# Designing a nanobody against a YjjI family glycine radical enzyme

The target is a YjjI family glycine radical enzyme from Mycolicibacterium, possibly just one domain of it. Its site is a mostly helical surface of nonpolar and charged side chains, together with a tryptophan at the end of the chain. All structures and outcomes here are computed predictions, not laboratory measurements.

Target sequence: MNTNDVAVLPDGNGGYTIQVVRRPGLAHSGERFAEASVHDCLQRLVVLRDAGVAVPKQQINWFADRSAGQAAVLGW

Starting nanobody: EVQLVESGGGLVQPGGSLRLSCAASGYTNSIVRYGWYRQAPGKGREFVAAIVNGGRTYYADSVKGRFTISRDNSKNTVYLQMNSLRAEDTAVYYCAALSTERGLKHYWGQGTQVTVSS

Backbone model:
Amino acid sequence: MNTNDVAVLPDGNGGYTIQVVRRPGLAHSGERFAEASVHDCLQRLVVLRDAGVAVPKQQINWFADRSAGQAAVLGW
Amino acid sequence: EVQLVESGGGLVQPGGSLRLSCAASGYTNSIVRYGWYRQAPGKGREFVAAIVNGGRTYYADSVKGRFTISRDNSKNTVYLQMNSLRAEDTAVYYCAALSTERGLKHYWGQGTQVTVSS
Repeated sequence: MNTNDVAVLPDGNGGYTIQVVRRPGLAHSGERFAEASVHDCLQRLVVLRDAGVAVPKQQINWFADRSAGQAAVLGW
Repeated sequence: EVQLVESGGGLVQPGGSLRLSCAASGYTNSIVRYGWYRQAPGKGREFVAAIVNGGRTYYADSVKGRFTISRDNSKNTVYLQMNSLRAEDTAVYYCAALSTERGLKHYWGQGTQVTVSS
């Protein structure tokens, strides 16, 4: 059972690059997503998980936490 | 689906206190964040406070030190303790929940009116 099919790296500008592992049969296999904000990254990770990509719950929770901090500033 | 029901609003004098409650029901296991928002007449909806799964809390600058968000997991209920109320706190207060059950979705209650007036 795969526990993590994504690599998430900060881009230095407040956004993130999300890389899906390359594996036959995996939805979004090998795809890369550039997301400009913590909220957009959270949304991308949830979409990937719903499509069958293994995204750790802890990673989703981490982005949900950080997006709450941005909500205090940005009104989310 | 998640249902949220707010209560505890009312009329209070400046300097007074109120405690708002938000009862959550339905599929609550995928909620990653609860929050309180408010909307005054003629204005946009404004963030007030949030509590995340780990218990960390966040507040708008305008309410820091006066408002406290908390959660009772045994009752699926989120609270907003509002102290030192001011006229500018007058608004409809909405409970919100961010769910990851199916996509990333916000659920909103119907709101509870808070009026701070002499």

Residues are numbered sequentially along each chain, not by an antibody scheme. Every edit is in the nanobody, and each design is built on and compared with the current lead, initially the starting sequence.

## 1. Gly103→Pro

Gly103, in CDR3, forms a backbone hydrogen bond to target Asp50. With proline there, the design ranks worse and is set aside. No reliable pose emerges. Proline lacks a backbone NH and restricts the loop's shape, either of which could disrupt the bond.

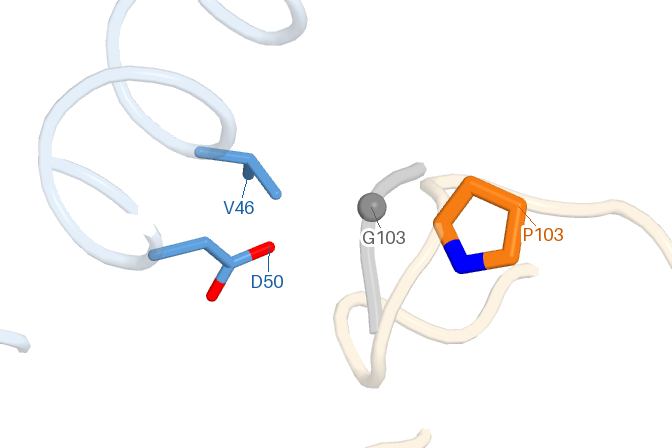
Gly103→Pro near target Val46 and Asp50, with the old side chain gray, the new one orange and target residues blue. Here and below, any dashes link polar atoms that lie close in one sampled model; a bond that most other predictions lack is treated as absent in the text.

## 2. Thr100→Glu

Thr100, also in CDR3, rests against target Val46, and its backbone bonds to target Arg49. Glutamate is expected to hurt, so the lead stands. The binding mode becomes uncertain. Although an acid might pair with Arg49, its charge probably suits the nonpolar Val46 poorly.

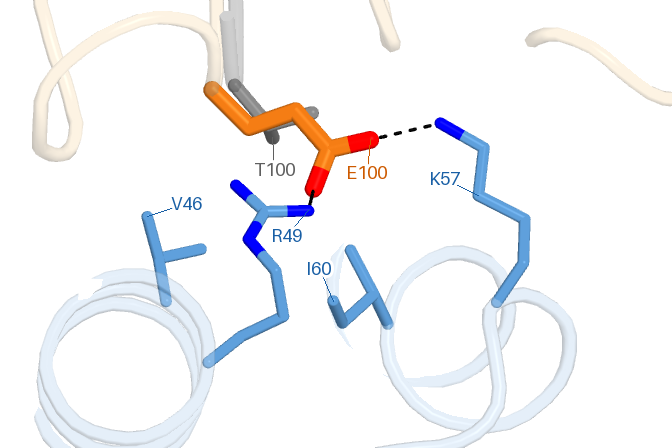
Thr100→Glu with target Val46, Arg49, Lys57 and Ile60.

## 3. Tyr59→Gly and Leu104→His

Tyr59 in CDR2 only grazes target Ala72, while Leu104 in CDR3 lies against target Leu42 and Gln43. The pair ranks far lower and is dropped. The model cannot place this nanobody with confidence. Histidine may spoil a hydrophobic contact, or glycine may loosen the strand at CDR2.

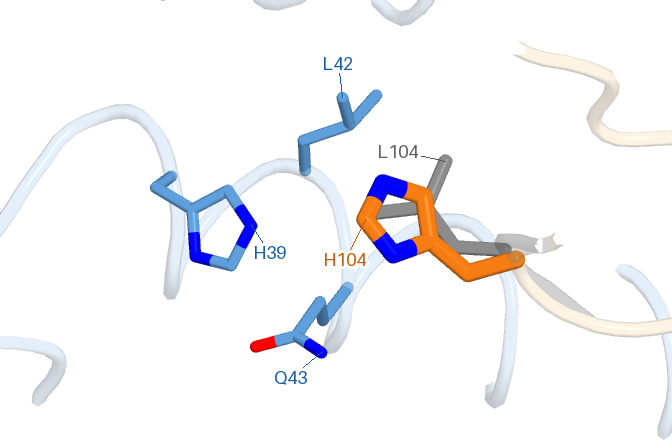
Leu104→His beside target His39, Leu42 and Gln43.

## 4. Asn53→Gln and Gly103→His

Asn53 in CDR2 brushes target Asn61, and Gly103 supplies the backbone bond to target Asp50. These edits are expected to reduce affinity and are not kept. Gln53 remains peripheral, while His103 loses the bond and only skims target Val46 and Asp50. As with proline, the loop may need glycine's flexibility, though the edit at 53 could contribute.

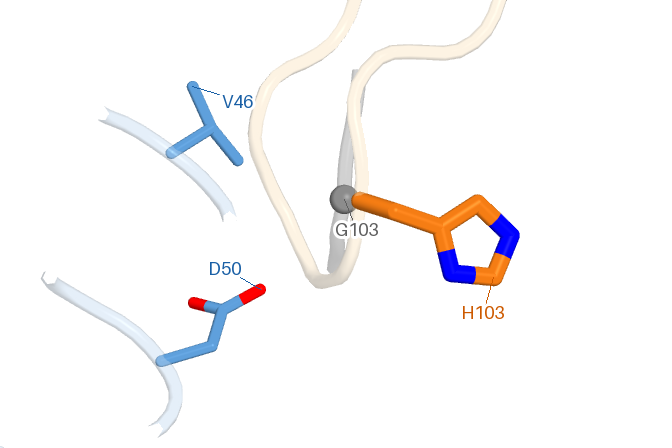
Gly103→His beside target Val46 and Asp50.

## 5. Val52→Ser and Thr100→Ile

Val52 in CDR2 sits against target Asp65, and Thr100 contacts target Val46 and Arg49. The design ranks better and becomes the current lead.

Both new residues keep those contacts. Nanobody Glu101 adds a backbone bond to target Arg49, and Leu104 reaches target Val46. Meanwhile, framework Tyr37 lets go of target Trp76, and Tyr58 loses its bond to the side chain of target Asp65. Isoleucine plausibly suits a valine partner and serine an acidic one, but neither edit can be credited alone.

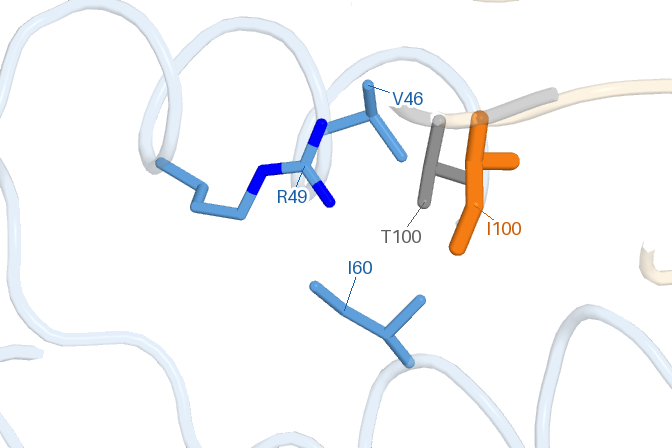
Thr100→Ile with target Val46, Arg49 and Ile60.

## 6. Arg33→Ile

Arg33 in CDR1 hydrogen-bonds to the side chain and backbone of target Ser67 and leans on target Ala68. Isoleucine is expected to enhance affinity, and the edit is carried forward.

Ile33 gives up both bonds but packs against target Ser67, Ala68 and Trp76. Nanobody Tyr37 and Ala96 also close on that tryptophan. A hydrophobic cluster around it appears to be worth more than the arginine's polar contacts.

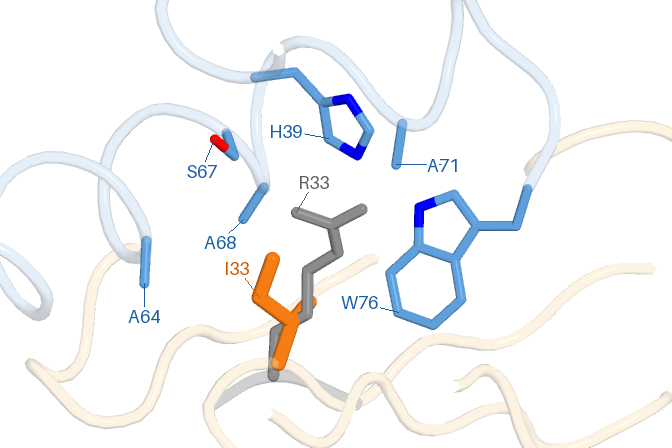
Arg33→Ile among target His39, Ala64, Ser67, Ala68, Ala71 and Trp76.

## 7. Ser52→Leu and Leu104→Ala

In the current lead, Ser52 hydrogen-bonds to target Asp65, and Leu104 covers target Leu42, Gln43 and Val46. Together the edits rank far worse, leaving the lead unchanged. No dependable complex is predicted. Leucine cannot bond to the acid through its side chain, and alanine is probably too short to cover the patch, so either may be responsible.

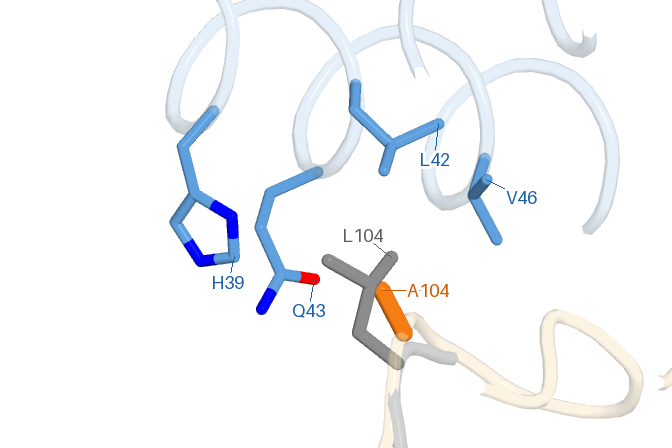
Leu104→Ala facing target His39, Leu42, Gln43 and Val46.

## 8. Tyr58→Trp

Tyr58 in CDR2 bonds to the backbone of target Asp65 and lies over target Ala68 and Gly69. Tryptophan is expected to hurt substantially and is not adopted.

Trp58 touches all three residues but makes no hydrogen bond. Nanobody Gly54 also loses its backbone bond to target Asp65, and Trp108 leaves target Trp76. The larger ring may push the nanobody off its other contacts.

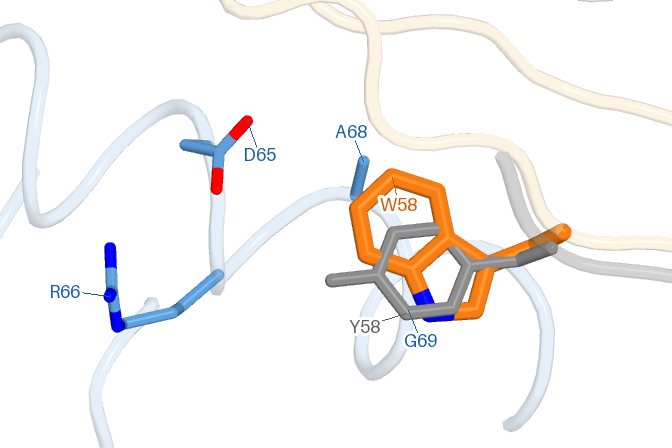
Tyr58→Trp over target Asp65, Arg66, Ala68 and Gly69.

## 9. Ile33→Met and Tyr34→Leu

Ile33 contacts target Ser67, Ala68 and Trp76, while its CDR1 neighbor Tyr34 has only marginal contact with Trp76. This design ranks lower, and both original residues stay.

Met33 keeps target Ala68 and Trp76 but not Ser67, Leu34 has no lasting partner, and Leu104 slips off target Val46. Flexible methionine may fit less snugly, or Tyr34 may support the loop's shape.

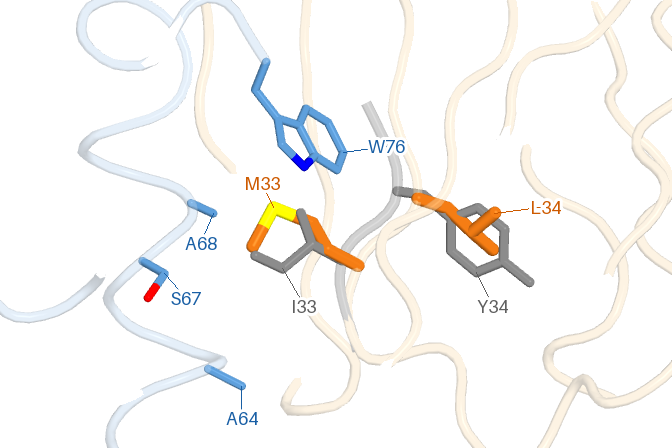
Ile33→Met and Tyr34→Leu near target Ala64, Ser67, Ala68 and Trp76.

## 10. Gly54→Glu and Gly103→Pro

Both glycines make backbone bonds, Gly54 in CDR2 to target Asp65 and Gly103 to target Asp50. Replacing them is expected to reduce affinity sharply, so the lead holds. The pose is left unresolved. Proline was already unfavorable alone, and Glu54 may add repulsion by bringing one acid close to another.

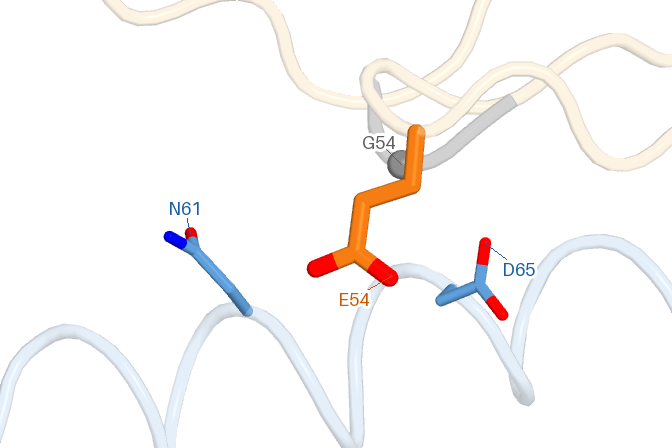
Gly54→Glu near target Asn61 and Asp65.

## 11. Ser52→Tyr and Tyr58→Trp

Ser52 bonds to target Asp65, and Tyr58 bonds to that residue's backbone while covering target Ala68 and Gly69. The combination ranks far worse and is discarded. It yields no trustworthy pose. Two enlarged side chains probably crowd the helix, although Trp58 was costly enough alone that the share due to Tyr52 is unclear.

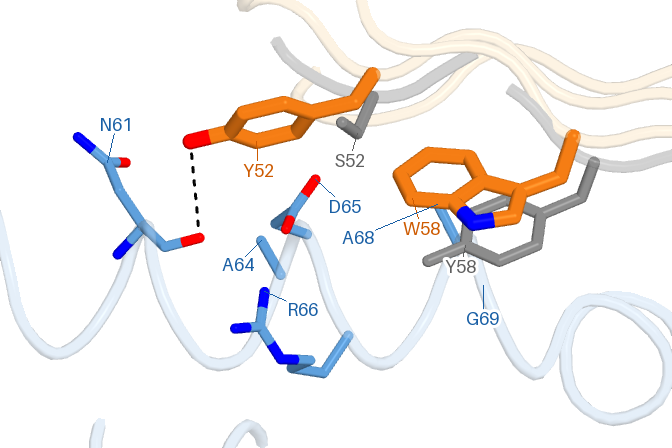
Ser52→Tyr and Tyr58→Trp with target Asn61, Ala64, Asp65, Arg66, Ala68 and Gly69.

## 12. Gly35→Ile

Gly35 in CDR1 makes only glancing contact with target Trp76. With isoleucine, the design ranks about the same, and the lead is retained.

Ile35 packs against the tryptophan, and Tyr37 gains a bond to its backbone, but nanobody Ala96 and Trp108 lose touch with it. The gains and losses seem to cancel.

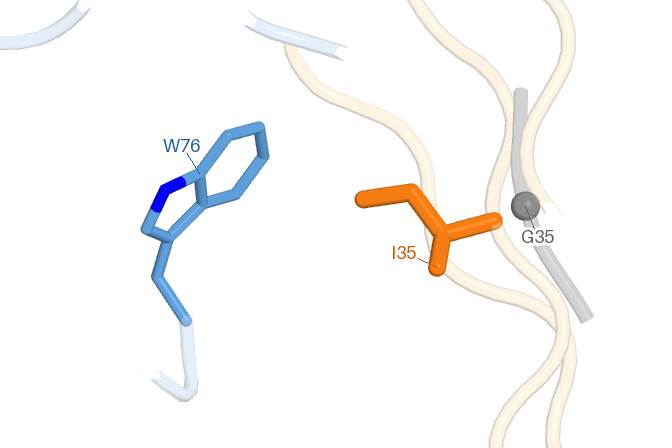
Gly35→Ile beside target Trp76.

## 13. Gly35→Ile and Tyr58→Asp

Gly35 again starts at the edge of target Trp76, and Tyr58 contacts target Asp65, Ala68 and Gly69. The two edits are expected to help, and both enter the current lead.

Asp58 sits against target Gly69 and bonds to the backbone of Ala71 and Ala72. Ile35 and framework Phe47 pack on target Trp76, and Ile33 trades target Ser67 for Ala64. Nanobody Ala96 leaves target Trp76, and Leu104 leaves target Val46.

Because Ile35 alone made little difference, the gain points to Asp58, by itself or in concert with Ile35. Its carboxylate probably accepts bonds from exposed backbone NH groups, a common role for aspartate at the start of a helical turn.

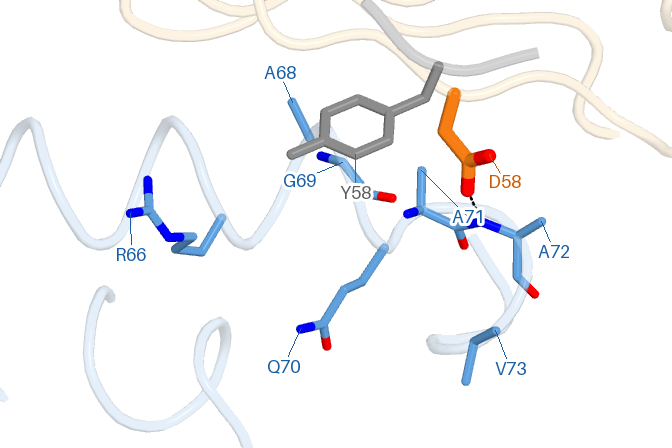
Tyr58→Asp with target Arg66 and the stretch from Ala68 to Val73.

## 14. Ile33→Val and Ser52→Asn

Ile33 now spans target Ala64, Ala68 and Trp76, and Ser52 bonds to target Asp65. Despite their conservative look, the edits rank far lower and are not kept.

Asn52 preserves the bond, but Val33 reaches only target Ala64, and the pose shifts. Ile35 and Tyr37 pick up target Ala68, and Tyr37 also meets Ala71, while Phe47 loses target Ala71, Ala72 and Trp76. The smaller valine may underfill the cluster, or the larger asparagine may displace the nanobody.

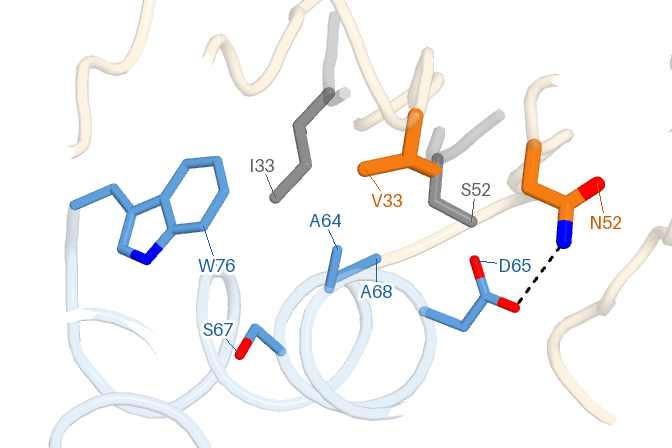
Ile33→Val and Ser52→Asn near target Ala64, Asp65, Ser67, Ala68 and Trp76.

## 15. Arg102→Tyr

Arg102 in CDR3 lies at the fringe of target Arg49 and Asp50. Tyrosine is expected to hurt, so arginine stays. Tyr102 just brushes target Asp50, and Tyr37 loses target Trp76. The local contacts explain little, though a longer-range attraction to Asp50 may be lost.

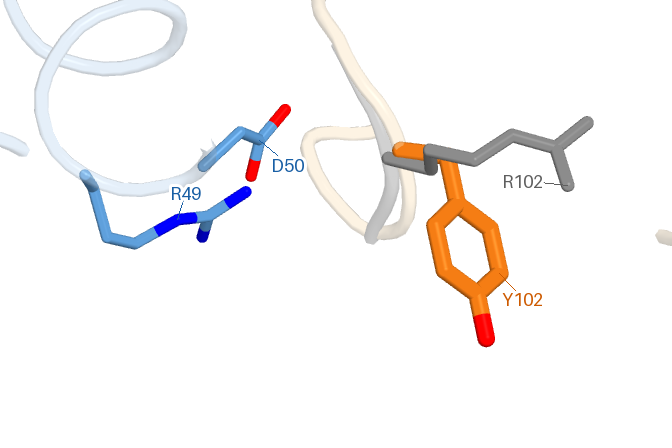
Arg102→Tyr near target Arg49 and Asp50.

## 16. Ser52→Tyr and Leu98→Tyr

Ser52 holds target Asp65, while Leu98 in CDR3 lightly touches target His39 and Trp76. The design ranks far worse and does not replace the lead. Its placement on the target is uncertain. Leucine, asparagine and tyrosine at 52 have all accompanied large drops, suggesting limited room, but always alongside a second edit.

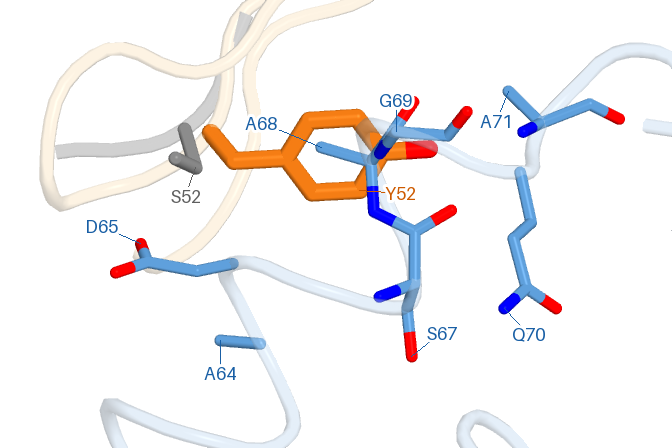
Ser52→Tyr laid onto the earlier design's pose, with target Ala64, Asp65 and Ser67 through Ala71.

## 17. Asp58→Thr

Asp58 rests on target Gly69 and bonds to the backbone of Ala71 and Ala72. Threonine is expected to reduce affinity greatly, and aspartate is retained.

Thr58 keeps target Gly69 but bonds to the backbone of Ala68 instead. Gly54 loses target Asp65, Phe47 loses target Trp76 as Leu98 gains it, and Ile33 moves from target Ala64 to Ser67. Being small and polar is apparently not enough, since a hydroxyl does not reproduce the carboxylate's bonds.

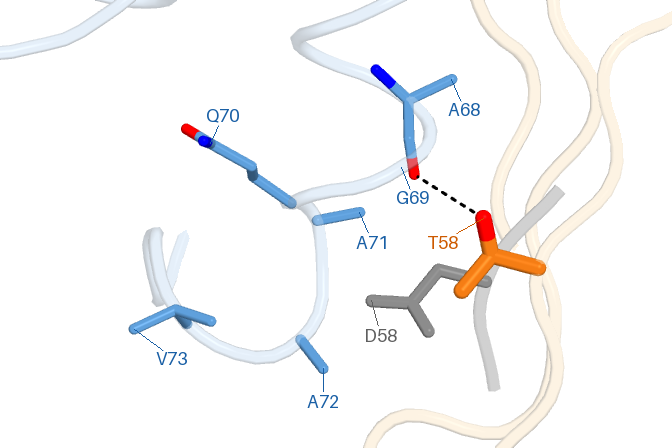
Asp58→Thr beside target Ala68 through Val73.

## 18. Asn53→Asp and Leu104→Lys

Asn53 sits at the margin of target Asp65, and Leu104 packs against target Leu42 and Gln43. This pair ranks far lower and is set aside. The model settles on no convincing pose. Asp53 may be repelled by the nearby acid, and Lys104 would put a charge on a partly hydrophobic patch.

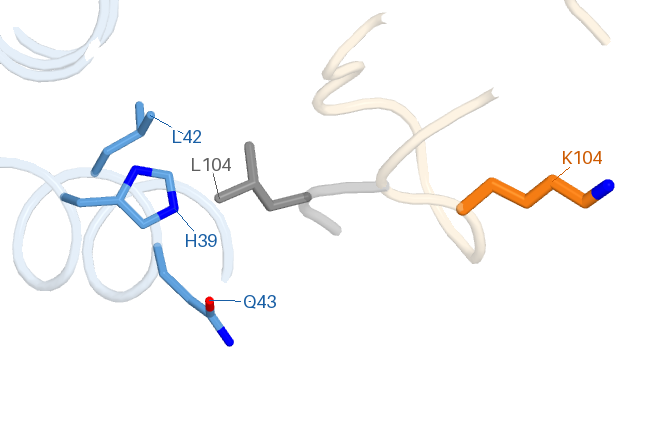
Leu104→Lys laid onto the earlier design's pose, with target His39, Leu42 and Gln43.

## What this target wants from a binder

Design 13 is the best overall. It carries Arg33→Ile, Gly35→Ile, Val52→Ser, Tyr58→Asp and Thr100→Ile, ranks far better than the start, and has a confidently predicted interface.

Final nanobody: EVQLVESGGGLVQPGGSLRLSCAASGYTNSIVIYIWYRQAPGKGREFVAAISNGGRTDYADSVKGRFTISRDNSKNTVYLQMNSLRAEDTAVYYCAALSIERGLKHYWGQGTQVTVSS

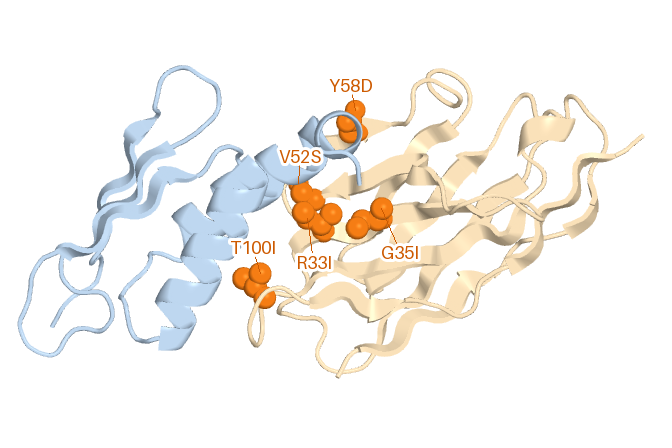
The final complex, with the target pale blue, the nanobody pale orange and side chains that differ from the start as orange spheres.

The predictions favor a hydrophobic pocket for target Trp76, formed by nanobody Ile33, Ile35, Tyr37, Phe47 and Ala50. Val32, Ile33 and Phe47 also cover the target's alanines at 64, 68, 71 and 72. Isoleucine is preferred to arginine at 33, even at the cost of hydrogen bonds.

In CDR2, they favor compact residues with specific polar contacts: Asp58 for the backbone of target Ala71 and Ala72, and Ser52 and Gly54 for target Asp65. Nanobody Arg56 also rests on Asp65, although it lies near the like charge of target Arg66.

In CDR3, they favor Ile100 against target Val46 and Leu104 against target Leu42 and Gln43, with backbone bonds from positions 100 and 103 to target Arg49 and Asp50.

Single edits argue against glutamate at 100, proline at 103, tyrosine at 102, and tryptophan or threonine at 58. Paired edits suggest, less firmly, avoiding larger residues at 52, acids at 53 or 54, and small or polar replacements for Leu104.